Side-chain variants of a minibinder directed at an actinomycete acyl carrier protein

A phenylalanine stands out from a helical face of the target, an acyl carrier protein from Actinomycetes. With a nearby leucine and valine, it forms a nonpolar strip bordered by polar and acidic side chains. A 94-residue minibinder was varied against this site. All structures and binding outcomes were computed, and none was measured.

Target sequence: MDALMNQSAALRFVAEAVEEVAGIPAEEVEPGKSLVDDLGIDSLSMVEIAFTLQRQAGDEIPDEELATITTVQDLVDLVRERVEHSQ

Starting binder: SEAERIVASIYENIEKVAATDDIKKAQDLIVEIARGFRRLLNLPGVPKEEKAKAVKEILKELKKKLAKKGKEFQNLLRRIERFIQLVIEEILNQ

Folding the sequences together gives this model.
Amino acid sequence: MDALMNQSAALRFVAEAVEEVAGIPAEEVEPGKSLVDDLGIDSLSMVEIAFTLQRQAGDEIPDEELATITTVQDLVDLVRERVEHSQ
Amino acid sequence: SEAERIVASIYENIEKVAATDDIKKAQDLIVEIARGFRRLLNLPGVPKEEKAKAVKEILKELKKKLAKKGKEFQNLLRRIERFIQLVIEEILNQ
Repeated sequence: MDALMNQSAALRFVAEAVEEVAGIPAEEVEPGKSLVDDLGIDSLSMVEIAFTLQRQAGDEIPDEELATITTVQDLVDLVRERVEHSQ
Repeated sequence: SEAERIVASIYENIEKVAATDDIKKAQDLIVEIARGFRRLLNLPGVPKEEKAKAVKEILKELKKKLAKKGKEFQNLLRRIERFIQLVIEEILNQ
């Protein structure tokens, strides 16, 4: 089976996690937005989001890798990479 | 053991949170504590009952150490407590 989590599917997955943790409407979670500067997501919420993504995807996100995440697209890329790798 | 190192690091950071009145510094330390809980959850080779017991004991200590801190610290405590409860649930579902 192809690793076919496309941009839209990965974005929806990320946006739902952000909404669950931070309460930001999923439609406001756009790829170019900065998680901190545009969406107001703080460091504790970032850890919570990583936890939520890990629980659902089943793949661990190392803290060092999380520290490099600044935009919504960075999270989307992370999710797509892990799904594609696991396939 | 790696589990003992993770737990020791968490307790060290709890002492630092208790020792400061700087909310910005406290938030950074709380993030490190949360990351410590994630590492413990993900650590292979430790029985889930031992992980859950450790996390529950740590939560008790954190609440005790911050019990008399002001409003901003109490808000921070509520947020990490919510996270820790989810960690406990995930551990018990392993």

The binder met the target through its second and fourth helices. Each mutant was made from, and compared with, the best design at that point, here called the parent sequence. Edits always refer to binder residues.

Arg79Ser shortened a helix 4 arginine that formed a salt bridge with target Asp42, lay against Leu44 and hydrogen-bonded to Ser45. With this edit included, the binder was expected to underperform the parent sequence. The mutant could not be placed reliably on the target. Serine was probably too short to reach the three partners, and it lacked the positive charge.

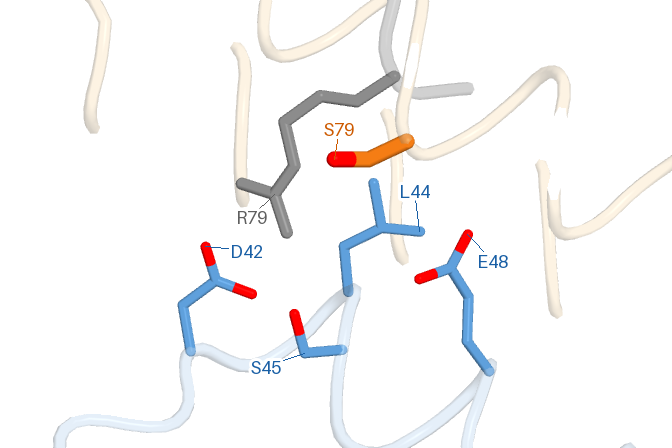
Arg79Ser beside target Asp42, Leu44 and Ser45, with the old side chain gray, the new one orange and target residues blue. Each close-up shows one of several predicted models, with close polar atoms joined by dashes; some don't hold up in repeat predictions, and the text doesn't count them.

Arg82Leu replaced another helix 4 arginine, which paired with target Glu48. The edit was predicted to be detrimental to binding. No dependable pose emerged, but leucine cannot form a salt bridge, and that loss was the likely cost.

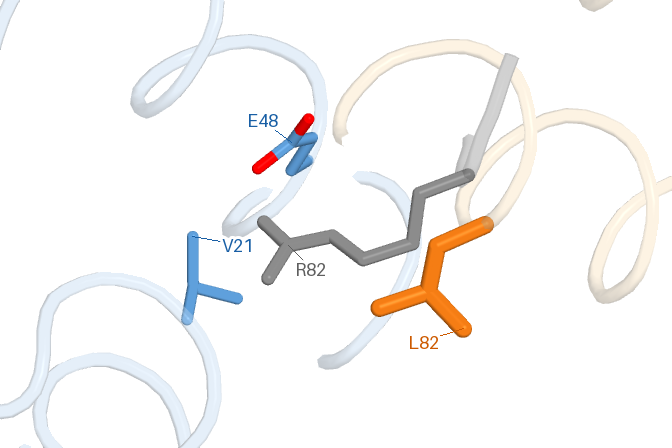
Arg82Leu with target Val21 and Glu48.

Phe83Trp enlarged a helix 4 ring that rested on target Val47, Glu48 and Phe51. By prediction, it probably impaired binding. The geometry of the complex was left uncertain, and the bulkier indole may not have fitted the space held by the phenyl ring.

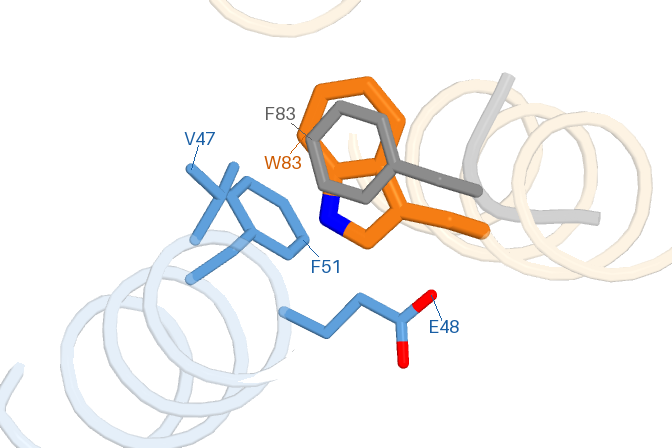
Phe83Trp with target Val47, Glu48 and Phe51.

Ile30Pro/Phe83Asp/Val87Glu changed the same phenylalanine along with Ile30, which grazed target Leu44, and Val87, which lay on target Phe51. The computed result was impaired binding, with no trustworthy pose. Proline could have distorted helix 2, and two new carboxylates were ill suited to a nonpolar strip on an acidic protein, but the effects could not be separated.

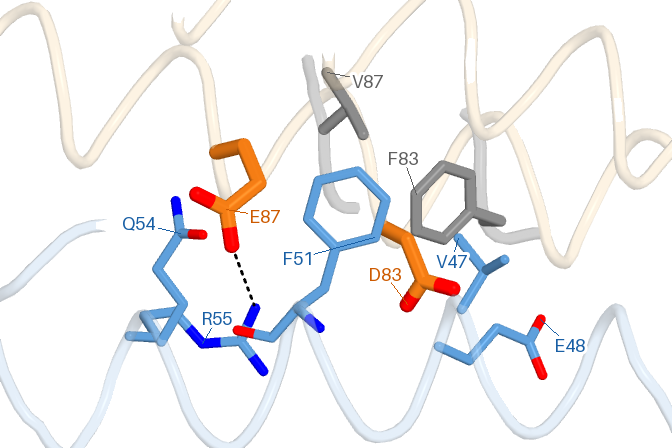
Phe83Asp and Val87Glu with target Val47, Glu48, Phe51, Gln54 and Arg55.

Gln27Phe replaced a helix 2 glutamine that only brushed target Asp42. Put simply, the binder was predicted to hold the target more tightly. The new ring packed against target Asp42, Ser43 and Leu44, presumably burying surface that the polar glutamine had left open. The edit was carried forward.

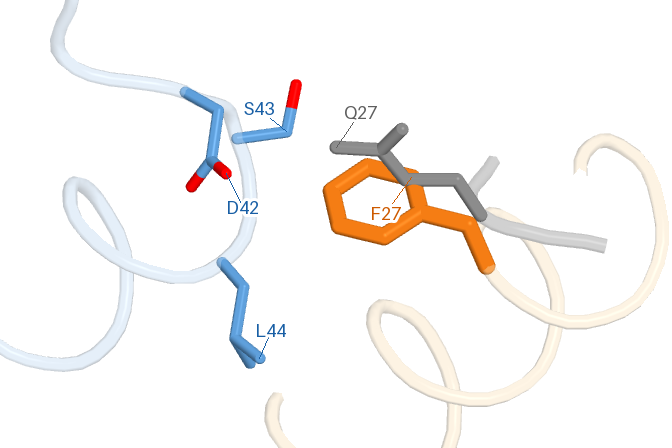
Gln27Phe with target Asp42, Ser43 and Leu44.

Arg38Phe replaced a helix 2 arginine that touched target Val47 and Phe51, hydrogen-bonded to Gln54 and the Ile61 backbone, and formed a salt bridge with Asp63. As modelled, the mutant looked like a far better binder than the parent sequence. Phe38 settled against target Ala50, Phe51 and Gln54, while binder Arg35 gained a salt bridge to target Asp63. A rigid nonpolar ring probably suited this patch better than a flexible, charged group that is costly to strip of water, especially as a neighbor could take over the ion pair. Phe38 joined Phe27 in the parent sequence.

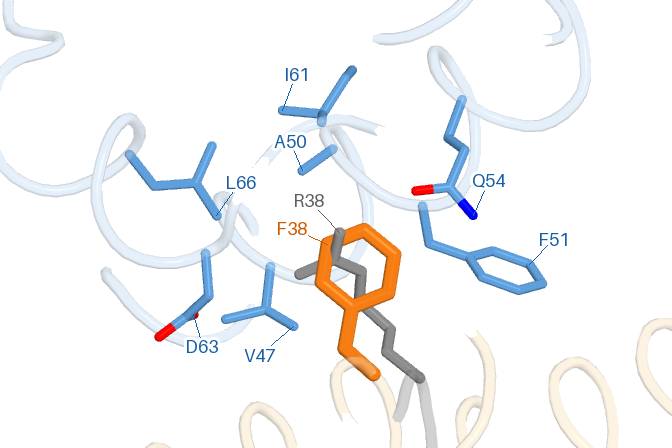
Arg38Phe with target Val47, Ala50, Phe51, Gln54, Ile61 and Asp63.

Phe83Arg put a charge in place of the ring lying on target Val47, Glu48 and Phe51. So long as it carried this edit, the binder was expected to fall far short of the parent sequence. The pose shifted, with Arg83 forming a salt bridge to target Glu20, touching Glu48 and hydrogen-bonding to Thr52. Binder Phe38 traded target Ala50 and Gln54 for Val47, binder Arg39 paired with target Glu60, and binder Asn42 lost its hydrogen bond to target Gln54. The new polar contacts apparently could not repay the disturbed packing.

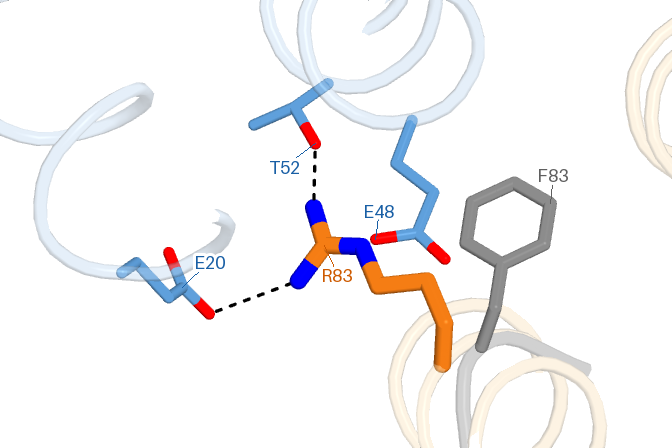
Phe83Arg with target Glu20, Glu48 and Thr52, the old binder laid onto the new pose.

Leu41Arg altered a helix 2 leucine in contact with target Phe51. Applied to this binder, it was predicted to be harmful to binding. Arginine still reached Phe51, so the contacts alone did not explain the result. A charge at the edge of the nonpolar patch may have been unfavorable.

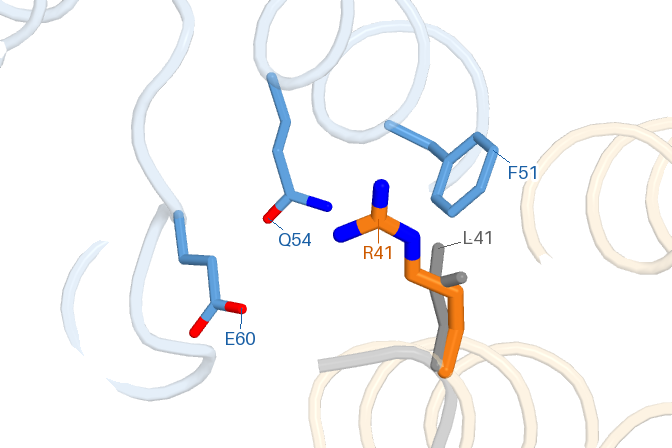
Leu41Arg with target Phe51, Gln54 and Glu60.

Phe83Ile exchanged the ring over target Val47, Glu48 and Phe51 for a branched aliphatic group. The calculation indicated that this probably weakened binding. Ile83 touched target Leu44 and Glu48 but neither Val47 nor Phe51, and binder Arg39 gained packing against target Asp63. Hydrophobicity alone seemed insufficient without the reach and flat shape of phenylalanine.

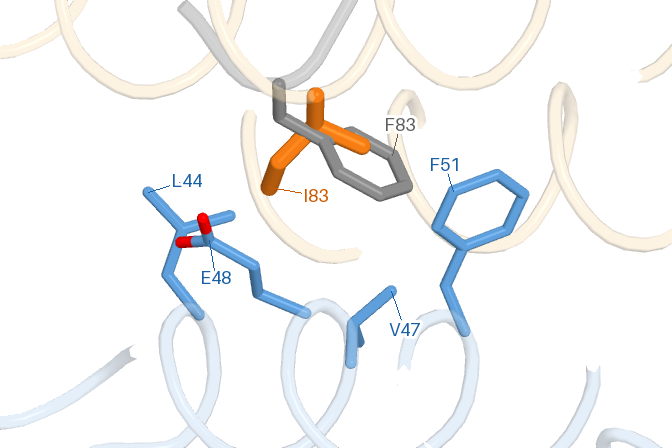
Phe83Ile with target Leu44, Val47, Glu48 and Phe51.

Arg35Met/Leu41Met/Asn42Tyr lay wholly in helix 2. Arg35 had touched target Val47 and paired with Asp63, Leu41 had met target Phe51, and Asn42 had hydrogen-bonded to target Gln54 while resting on Glu60. The prediction was greatly impaired binding. Met35 kept only uncharged contact with Asp63, Met41 stayed on Phe51, and Tyr42 lay against Gln54 and Glu60 without the hydrogen bond. The lost polar interactions may have contributed, although no single edit could be blamed.

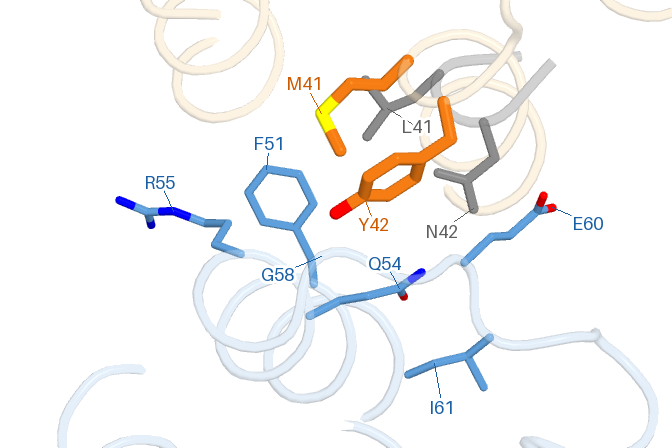
Asn42Tyr and Leu41Met with target Phe51, Gln54, Arg55 and Glu60.

Phe38Ile/Asn42Asp/Phe83Leu changed both rings that met target Phe51 and the asparagine bonded to target Gln54. In short, the modelled binder held on far less tightly. Ile38 retained only target Phe51, Leu83 lost target Val47, and the binder's new Asp42 sat close to target Glu60. Thinner packing and repulsion between like charges were both plausible causes.

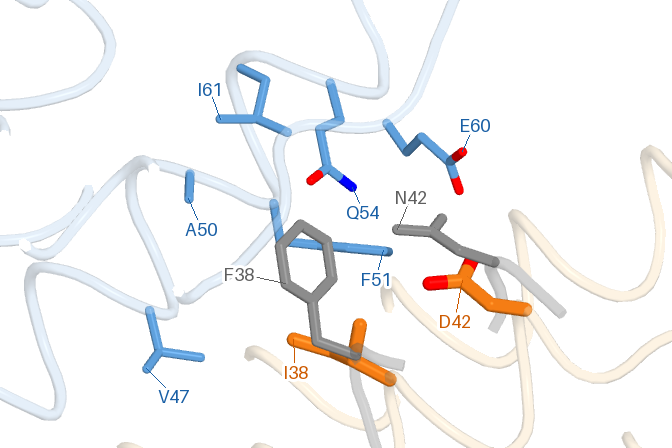
Phe38Ile and Asn42Asp with target Ala50, Phe51, Gln54 and Glu60.

Asn42Thr changed only the residue that bonded to target Gln54 and leaned on Glu60. In the prediction, this mutant looked like a far worse binder than the parent sequence. Thr42 stayed against Glu60 and hydrogen-bonded to it instead of Gln54, and binder Arg35 lost both its packing and its salt bridge with target Asp63. The particular partner of the hydrogen bond thus appeared to matter, perhaps because it helped to seat helix 2.

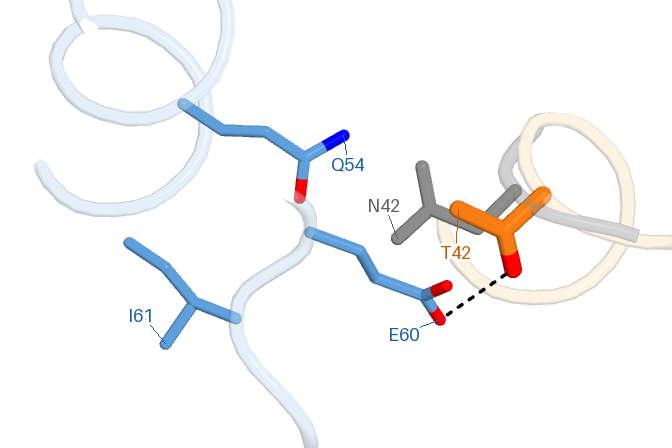
Asn42Thr with target Gln54, Glu60 and Ile61.

Arg35Lys/Val55Ala/Val87Ile involved the arginine on target Val47 and Asp63, a helix 3 valine with no stable target contact, and the valine on target Phe51. With all three edits included, the binder was expected to outbind the parent sequence. Lys35 touched the same residues without the salt bridge, Ala55 made no stable contact, and Ile87 remained on Phe51. The contacts offered no clear explanation, although the larger isoleucine may have covered the ring more fully. The three edits were carried forward together.

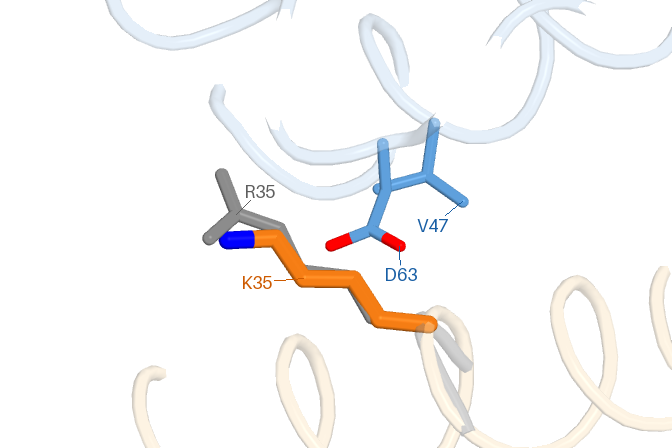
Arg35Lys with target Val47 and Asp63.

Asn42Tyr/Arg79Asn/Phe83Met replaced the partner of target Gln54, the arginine spanning target Asp42, Leu44 and Ser45, and the ring on target Val47, Glu48 and Phe51. The combination was predicted to be severely detrimental. No reliable complex was obtained. Each position had already been sensitive to a lone edit, so several losses may have added up.

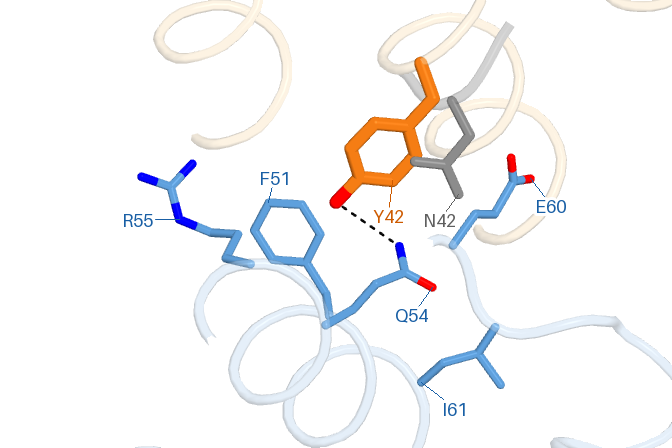
Asn42Tyr with target Phe51, Gln54, Arg55 and Glu60.

Ile30Lys/Leu41Ile/Ile80Val changed Ile30, by then packed against target Leu44, Leu41 on target Phe51, and Ile80, which skimmed target Leu44. According to the calculation, these edits probably weakened binding greatly. The binder's placement was unresolved. Lysine beside a nonpolar leucine was one possible cause, and the reshaped aliphatic side chains were another.

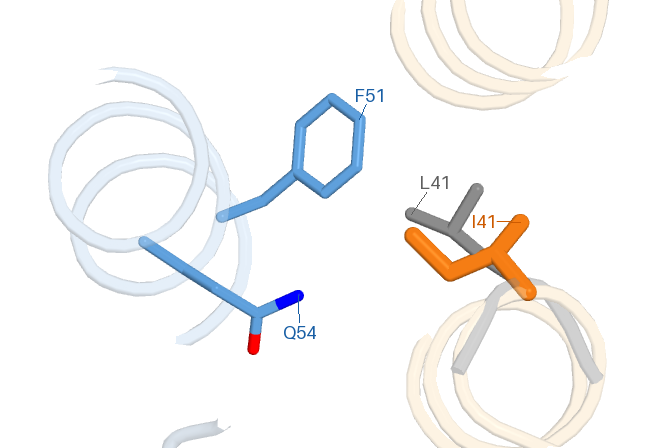
Leu41Ile with target Phe51 and Gln54.

Ala18Gly/Glu57Lys/Asn75Gln affected residues in helices 1, 3 and 4, none in lasting contact with the target. The computed outcome was essentially unaltered binding. The replacements made no lasting contact either, which probably explained the tolerance. The parent sequence was retained.

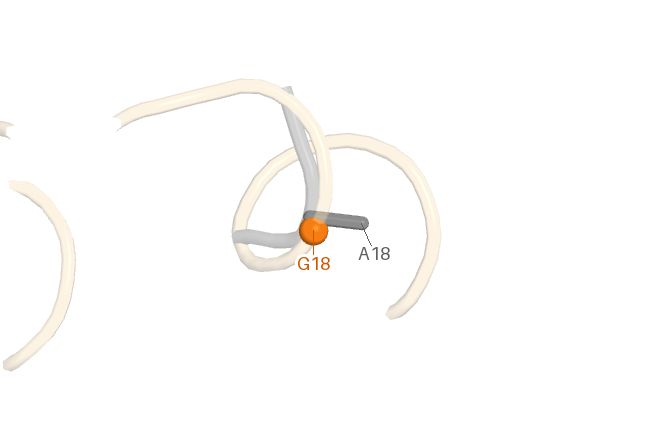
Ala18Gly, with no target residue near enough to be drawn.

Val31Trp/Asn42Lys/Glu90Gly replaced a valine against target Ser43 and Leu44, the asparagine at target Gln54 and Glu60, and a glutamate lying along target Phe51 and Arg55. Put plainly, the binder was predicted to stick far less tightly. It adopted no well-defined pose. Crowding by tryptophan, loss of the asparagine's hydrogen bond and loosening of helix 4 by glycine could each have played a part.

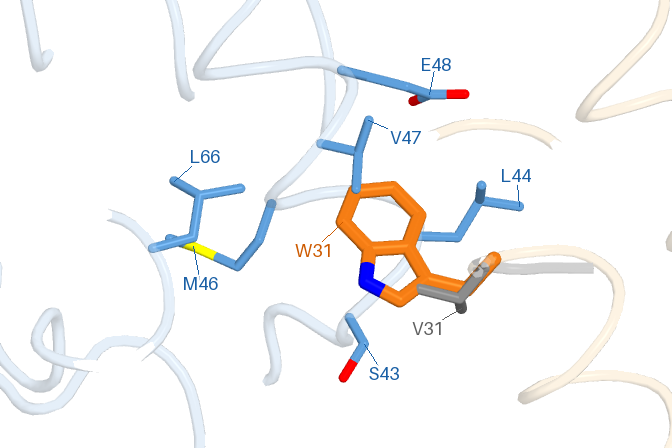
Val31Trp with target Ser43, Leu44, Met46 and Val47, the mutant laid onto the pose of the parent sequence.

Ile30Ser/Lys35Met/Leu86Val changed Ile30 on target Leu44, Lys35 on target Val47 and Asp63, and Leu86 on target Phe51. The modelled mutant looked like a much poorer binder than the parent sequence. Ser30 scarcely reached Leu44, Met35 kept its predecessor's contacts and added target Leu66, and Val86 stayed on Phe51. Binder Phe27 also lost target Ser43. Reduced cover around Leu44 and the removal of a positive charge near Asp63 may both have mattered.

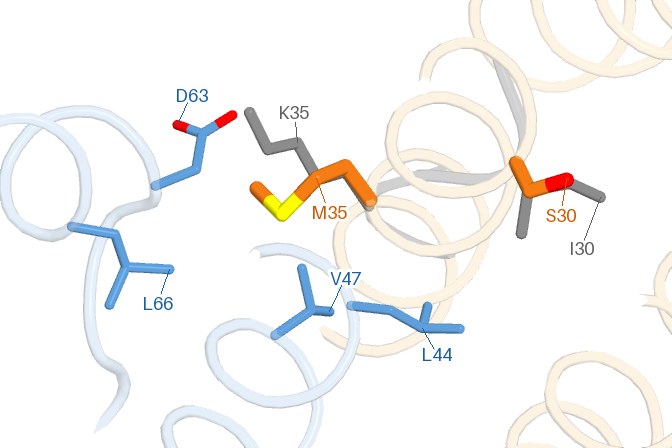
Lys35Met and Ile30Ser with target Leu44, Val47, Asp63 and Leu66.

The best design overall was Gln27Phe/Arg35Lys/Arg38Phe/Val55Ala/Val87Ile. It had a confidently modelled interface and was predicted to bind far better than the starting binder.

Final binder: SEAERIVASIYENIEKVAATDDIKKAFDLIVEIAKGFFRLLNLPGVPKEEKAKAAKEILKELKKKLAKKGKEFQNLLRRIERFIQLIIEEILNQ

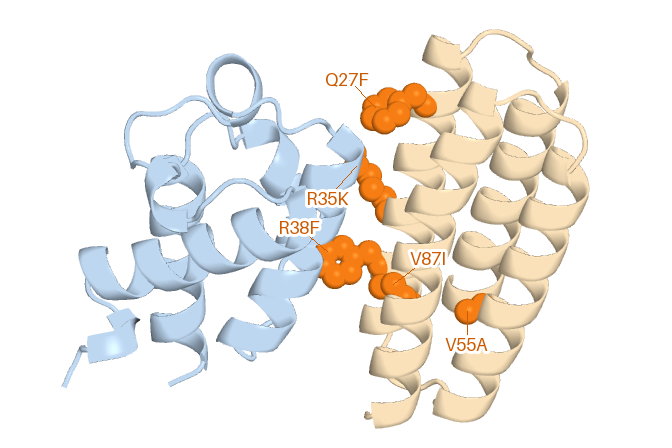
The whole final complex, with the target pale blue, the binder pale orange and side chains that differ from the start as orange spheres.

Taken together, the predictions favored close nonpolar cover of target Leu44, Val47 and Phe51. Phenylalanine was preferred at binder positions 38 and 83, both against target Phe51, which was further surrounded by binder Leu41, Leu86, Ile87 and Glu90. At the other end of the strip, binder Phe27, Ile30 and Val31 covered target Leu44. Single edits supported the three phenylalanines and Leu41, whereas the other residues were varied only in combination.

At the polar border, the predictions favored binder Asn42 for its hydrogen bond to target Gln54, and binder Arg79 for its contacts with target Asp42 and Ser45. The binder's basic Lys35 and Arg39 faced target Asp63. Arginine was also preferred to leucine at binder position 82 in the starting design, although it was not among the final contacts. The predictions disfavored charged side chains against the nonpolar strip, larger or aliphatic replacements for binder Phe83, and every mutant that gave up binder Asn42 or Arg79.